The target, maltose O-acetyltransferase from Paraglaciecola, possibly just one domain of it: MSGKAQHNFSDLDVPIKEQGGTFEKIIIGQNCWVGNGAMIMANIGSDCIVGAGSVVISDVPERSIVAGNPAKVIGTRK

The starting nanobody: QVQLVESGGGLVQAGGSLRLACIASGRTSSIDTMAWFRQAPGKEREFVAAIRWSSGSTYYGESVKGRFTISRDNAKNTVYLQMNRLKPEDTAVYFCAAIVYETDRLGTTVSEVFWGQGTQVTVSS

The two are predicted to dock like this:
Amino acid sequence: MSGKAQHNFSDLDVPIKEQGGTFEKIIIGQNCWVGNGAMIMANIGSDCIVGAGSVVISDVPERSIVAGNPAKVIGTRK
Amino acid sequence: QVQLVESGGGLVQAGGSLRLACIASGRTSSIDTMAWFRQAPGKEREFVAAIRWSSGSTYYGESVKGRFTISRDNAKNTVYLQMNRLKPEDTAVYFCAAIVYETDRLGTTVSEVFWGQGTQVTVSS
Repeated sequence: MSGKAQHNFSDLDVPIKEQGGTFEKIIIGQNCWVGNGAMIMANIGSDCIVGAGSVVISDVPERSIVAGNPAKVIGTRK
Repeated sequence: QVQLVESGGGLVQAGGSLRLACIASGRTSSIDTMAWFRQAPGKEREFVAAIRWSSGSTYYGESVKGRFTISRDNAKNTVYLQMNRLKPEDTAVYFCAAIVYETDRLGTTVSEVFWGQGTQVTVSS
């Protein structure tokens, strides 16, 4: 996935885990830049930058810069 | 909906090999990425390997790189994890995951992750 993500605040999806396997809906916040080839498996707050090829498996607070496999916070935005 | 069924887990001696399979069904044409994760008792879930469905590009966690190989059979909607030179540290429940990226009707980008039930891999010394 790559490019700019957008989010409307009128609805909020919450992950649901059910017996027999689980399904998670992961929200990517507004104004995020997602580098080419990034894998998004945890919620990303608004105004984040996700480095190319990053593997995001833990939730990312808003205004974070993350990169790596697994992705780690390497900076913040203001 | 995507449903995932793992198989191939079991008990193996250190240095041995094991091949896991994950069969996807349902809306399989929407899958962007298939992946394997693992979780050992008392530890957080760890990324193992992933393959982009369209391109075949592969990704590996550092602890398994060089020993594990992820591959796919698109005709069978199946992904495999070949695990070689297994170590006791590889003991875990291995989960298959399928990742679908969608944009909802409000323009919000979401990642939908579907998980299997997991298969136990035990590596004895």

The site was a run of target strand and loop from T22 to I28, beside a hydrophobic patch of M39, I40, M41, V55 and I57. The nanobody's CDR3 lay along that run, backbone to backbone, while its framework residues F37 and F47 covered the patch. Numbering is sequential along each chain, with no antibody scheme. Every structure and outcome here was computed, and real binding may differ. The working design, meaning the best so far, began as the starting nanobody.

The first variant combined Y101→R and T108→I, and its predicted binding was on a par with the working design. In CDR3, Y101 had rested against target I40 and hydrogen-bonded to its backbone. Arginine, in a different pose, bonded to the backbone of target K25 instead, perhaps trading one anchor for another. Position 108 made no lasting contact either way. Neither swap was kept.

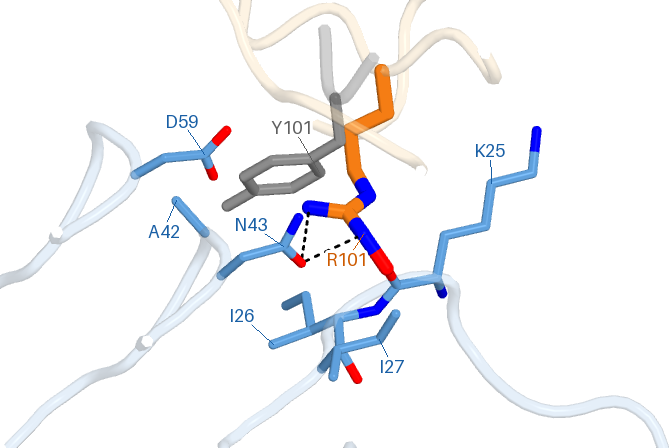
Y101→R near target K25 and I26, with the old binder laid onto the new pose, the old side chain gray, the new one orange and target residues blue. In every panel, a dashed line is a polar contact in that particular model; the text follows the consensus of the predictions, so the two can differ.

The sequence containing S111→H was predicted to bind more loosely. This CDR3 serine paired its backbone with target I26, nestled against I26 and I40, and hydrogen-bonded to the I40 backbone. Histidine gave no reliable pose, suggesting too little room for a ring.

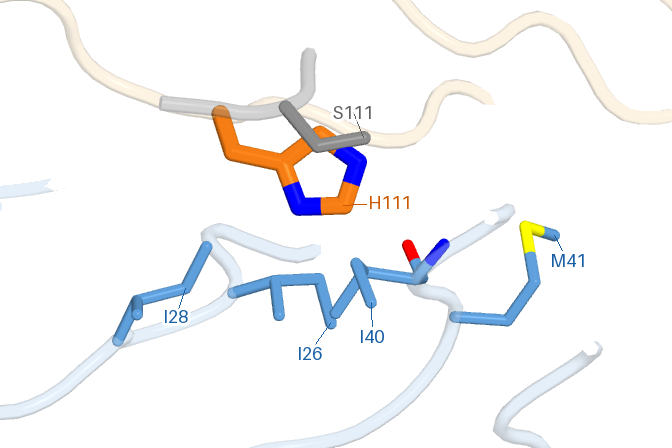
S111→H among target I26, I28, I40 and M41.

With Y101→L, the modelled interaction lost strength, and the binder could not be placed with any certainty. Leucine is hydrophobic, but it cannot reproduce the tyrosine's hydrogen bond to target I40. Since the arginine variant had held level, a side chain able to reach and bond to target backbone may be what mattered.

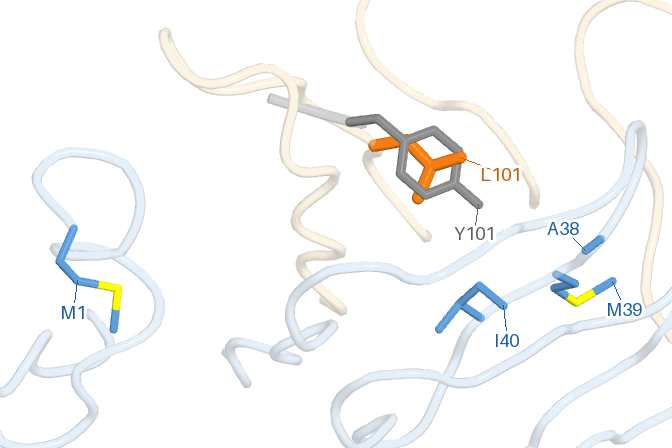
Y101→L beside target A38, M39 and I40.

The predicted verdict on A50→Y, in CDR2, was inconsequential. Alanine had touched target M39. Tyrosine kept that contact, reached target V55 and hydrogen-bonded to the backbone of target G37, while the binder's F37 also met M39. The added contacts did not explain the flat result, and alanine stayed.

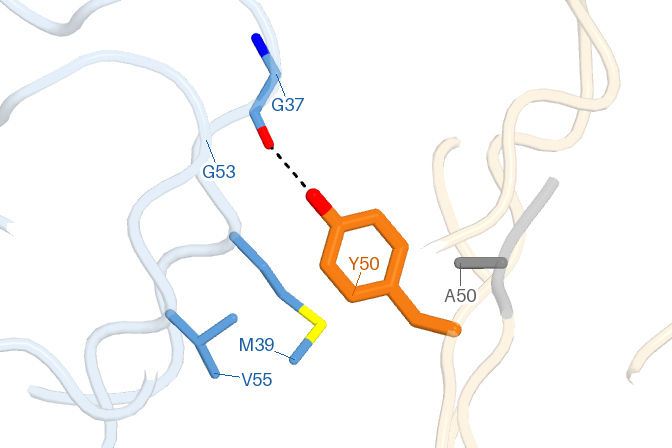
A50→Y with target G37, M39 and V55.

For S111→F, the computed result was a loss in binding. Like histidine, phenylalanine left no dependable pose. A polar ring and a nonpolar one had now fared alike, pointing to bulk as the likely problem beside target I26 and I40.

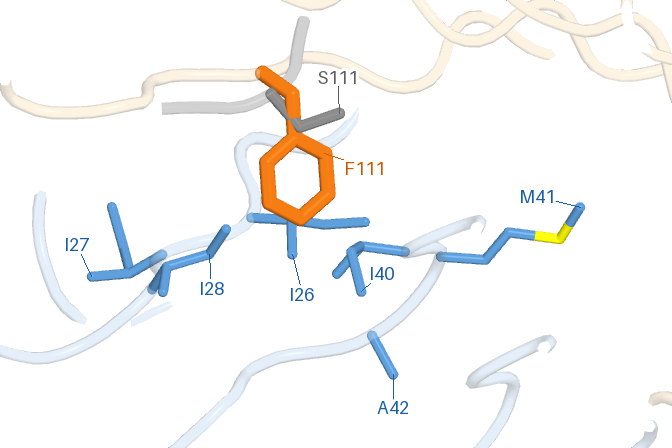
S111→F among target I26, I28, I40 and M41.

The variant carrying V113→Y was also expected to bind more loosely. This CDR3 valine paired its backbone with target E24 and leaned on target M41. With tyrosine the placement became uncertain, perhaps because a compact, branched residue fitted the paired strands better.

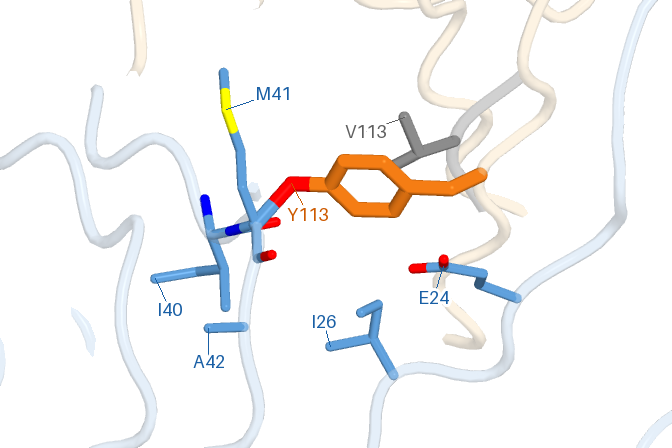
V113→Y near target E24, I26 and M41.

T33→K together with Y101→F weakened the predicted interaction, and no convincing pose emerged. In CDR1, T33 had sat against target M39, an unpromising neighbour for a charge. Phenylalanine lacked the hydroxyl that Y101 offered to target I40. Either swap could have been responsible.

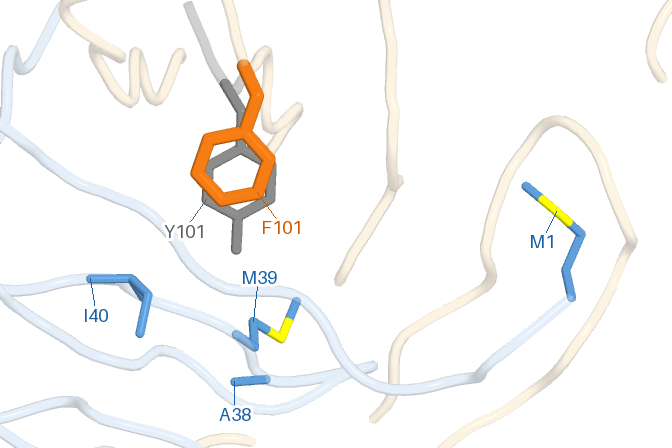
Y101→F beside target A38, M39 and I40.

E112→L with V113→E was judged detrimental to predicted binding, again without a settled pose. The binder's E112 had only grazed target E24 and K25, whereas V113 had a hydrophobic partner in target M41. Placing an acid between that methionine and target E24 was a plausible cost, though the swaps were not separated.

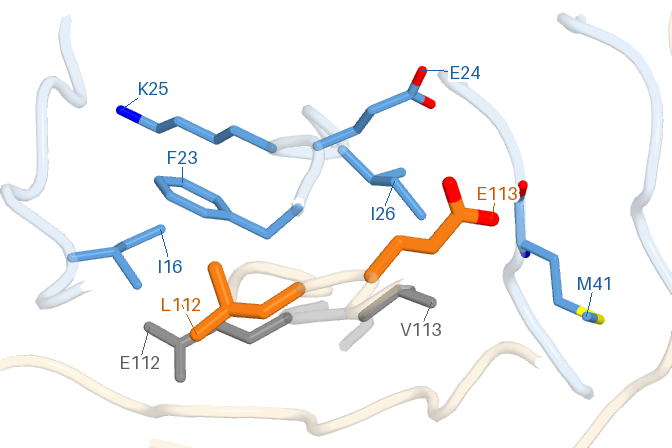
E112→L and V113→E near target F23, E24, K25 and M41.

For F114→Y, computed binding came out about level. Both rings lay against target F23, so the added hydroxyl seemed to be tolerated without contributing. The working design was still the starting sequence.

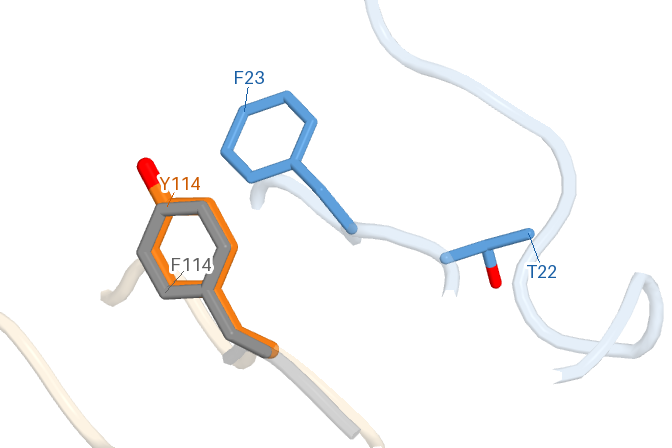
F114→Y beside target T22 and F23.

The sequence containing T109→W and V110→Y was predicted to bind more tightly. The pose shifted, and CDR3 position 109 kept touching target I28 but lost its backbone hydrogen bond there. Tyrosine took over valine's contact with target K25. Broader surfaces against the isoleucine and the lysine's hydrocarbon stem may have outweighed the lost bond, though neither swap could be credited alone. Both entered the working design.

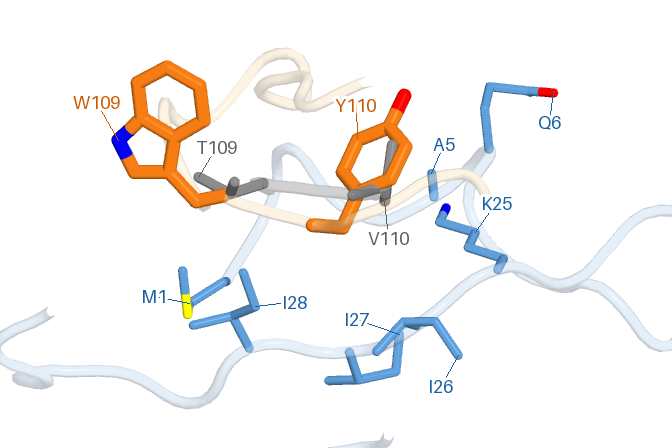
T109→W and V110→Y along target K25, I26, I27 and I28.

With R105→E, the modelled interaction kept about the same strength. Neither residue at this CDR3 position held on to the target, which probably explained why reversing the charge mattered so little. Arginine stayed.

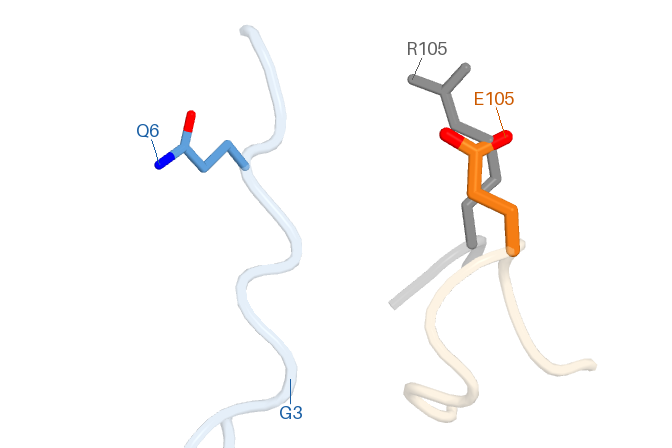
R105→E with target G3 and Q6.

The predicted verdict on I99→R with Y110→L was severely detrimental, and the pose was unresolved. In CDR3, I99 had rested on target M39 and M41, and Y110 on target K25. The pair put a charge at a hydrophobic patch and removed an aromatic ring, and either might have hurt.

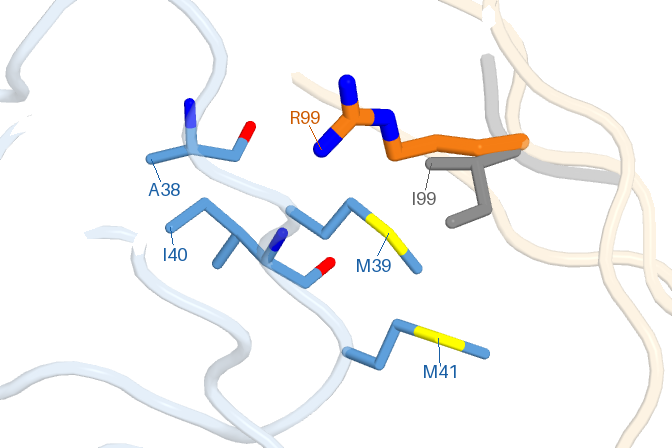
I99→R near target M39, I40 and M41, with the variant laid onto the earlier design's pose.

For L106→I with V113→W, the computed result was a large loss of binding, with no trustworthy pose. The binder's L106 had no persistent target contact, so suspicion fell on tryptophan crowding the backbone pairing with target E24. That would fit the earlier tyrosine result at 113.

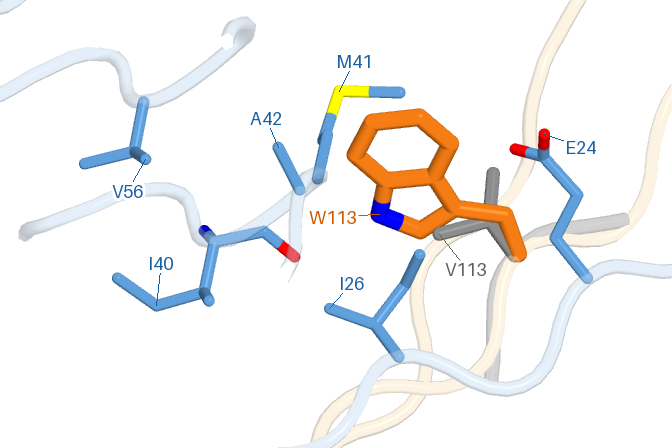
V113→W near target E24, I26 and M41, with the variant laid onto the earlier design's pose.

The variant carrying I99→K and Y110→R was expected to bind far more loosely, and it could not be placed reliably. Lysine brought a charge to the position facing target M39 and M41, while arginine replaced the ring beside the positively charged target K25. Both were plausible penalties, but their shares remained unknown.

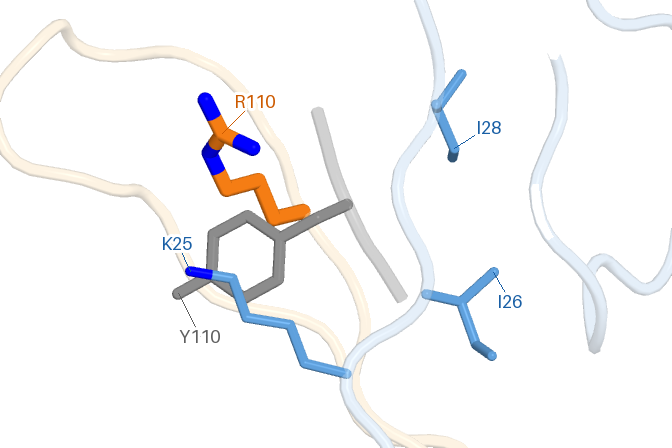
Y110→R near target K25, I26 and I28, with the variant laid onto the earlier design's pose.

With Y59→Q, in CDR2, the predicted interaction gained strength. Tyrosine had only brushed target G37, whereas glutamine hydrogen-bonded to the backbone of target G53. The binder's A50 lost touch with target M39, but a flexible polar side chain apparently suited this loop surface better than the ring. The swap joined the working design.

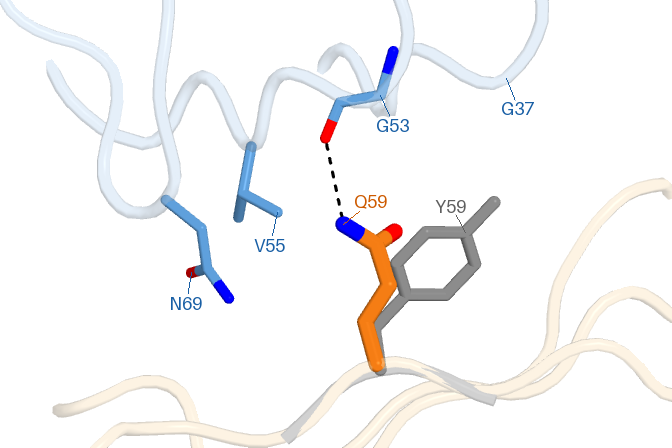
Y59→Q near target G37, G53, V55 and N69, with the old binder laid onto the new pose.

I99→Y with S111→G was judged beneficial to predicted binding. Tyrosine kept target M41 and exchanged target M39 for I26. Glycine preserved the backbone pairing with I26 but gave up serine's contact with it and the bond to target I40. As the pose shifted, the binder's F47 moved from target M39 and N69 to M41 and I57, its F37 left I57, and its A50 regained M39. Removing the serine side chain may have made room for the ring. Both swaps were carried forward.

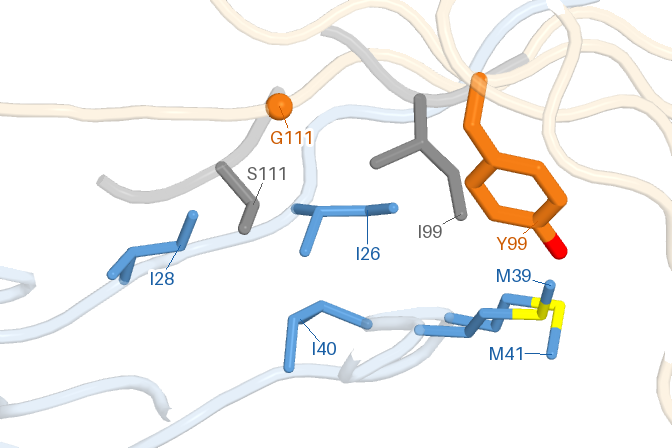
I99→Y and S111→G among target I26, M39, I40 and M41.

For S57→M with V113→E, computed binding fell far below the working design. In CDR2, methionine turned a glancing contact with target M39 into a fuller one and reached target G37. Glutamate kept the backbone pairing with target E24 and the contact with I26, but brought its negative charge close to that of E24, and the binder's W115 lost its contact there. Repulsion was the likely cost, though it was not isolated.

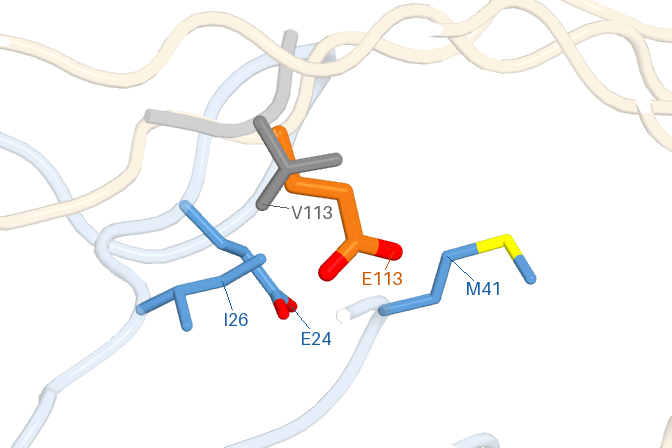
V113→E beside target E24, I26 and M41.

The sequence containing S57→D and T108→P was predicted to bind more loosely. Aspartate, like serine, hardly met target M39. Position 108, which by now touched target Q6, moved to target G29 and Q30 as the pose shifted. The binder's W109 gained a backbone bond to target I28, but its A50 lost target M39 and its W115 no longer leaned on target E24. Proline may have redirected the loop at the expense of those contacts.

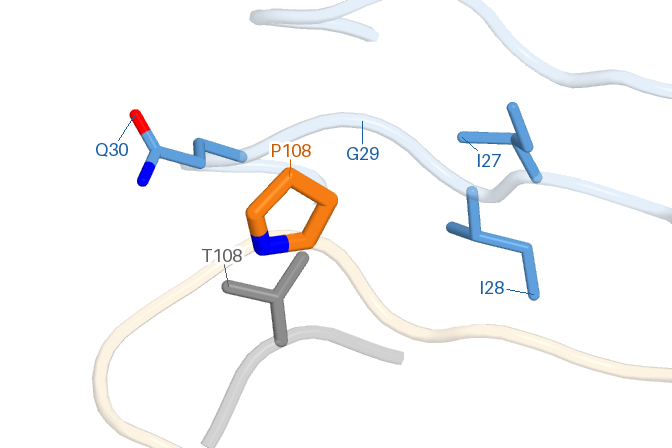
T108→P near target I28, G29 and Q30, with the old binder laid onto the new pose.

With Y99→V, the modelled interaction lost strength. Valine still touched target M41 but no longer reached I26. The pose shifted, returning the binder's T33 and F47 to target M39 and its F37 to I57, while F47 lost M41 and I57 and A50 lost M41. This lone swap suggested that the tyrosine's reach from patch to strand mattered, at least with glycine at 111.

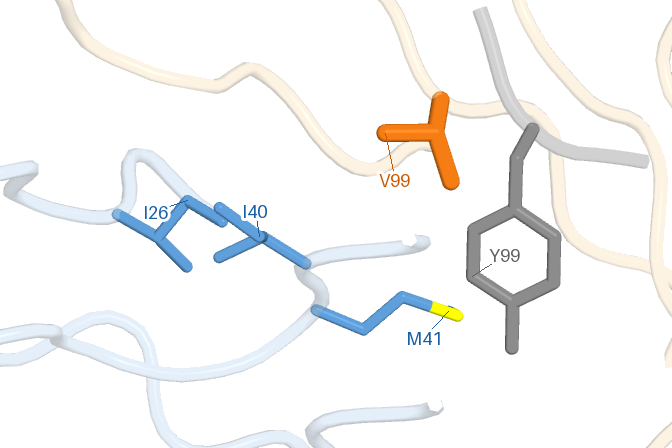
Y99→V among target I26, I40 and M41.

The best design overall carried Y59→Q, I99→Y, T109→W, V110→Y and S111→G. It was predicted to bind far better than the start, although its modelled interface was only moderately certain.

Its sequence: QVQLVESGGGLVQAGGSLRLACIASGRTSSIDTMAWFRQAPGKEREFVAAIRWSSGSTQYGESVKGRFTISRDNAKNTVYLQMNRLKPEDTAVYFCAAYVYETDRLGTWYGEVFWGQGTQVTVSS

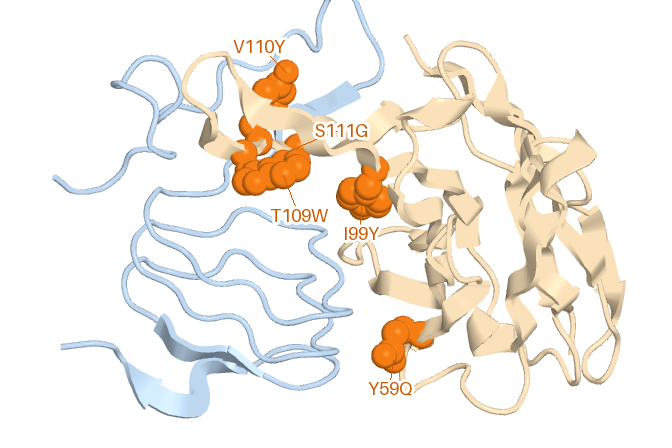
The whole final complex, with the target pale blue, the binder pale orange and side chains that differ from the start as orange spheres.

What the predictions favored against this target was a CDR3 paired along the strand, with the backbones of binder G111, V113 and W115 bonded to target I26, E24 and T22. That arrangement suited a very small residue at 111, a compact hydrophobic one at 113 and an aromatic at 114 against target F23. Aromatics at 109 and 110 were favored as a pair, although only Y110, against target K25, kept a clear contact in the final model.

Over the hydrophobic patch, the predictions favored tyrosine at 99, spanning target I26 and M41, and were consistent with keeping the binder's F37 and F47 as cover. They favored a long hydrogen-bond donor at 101, where tyrosine bonded to target I40, and glutamine at 59, which ended up against target M39 and V55 and bonded to N69. They argued against rings at 111 or 113 and leucine at 101. Less certainly, because those swaps came in pairs, they also argued against a positive charge at 99 and an acid at 113, next to target E24.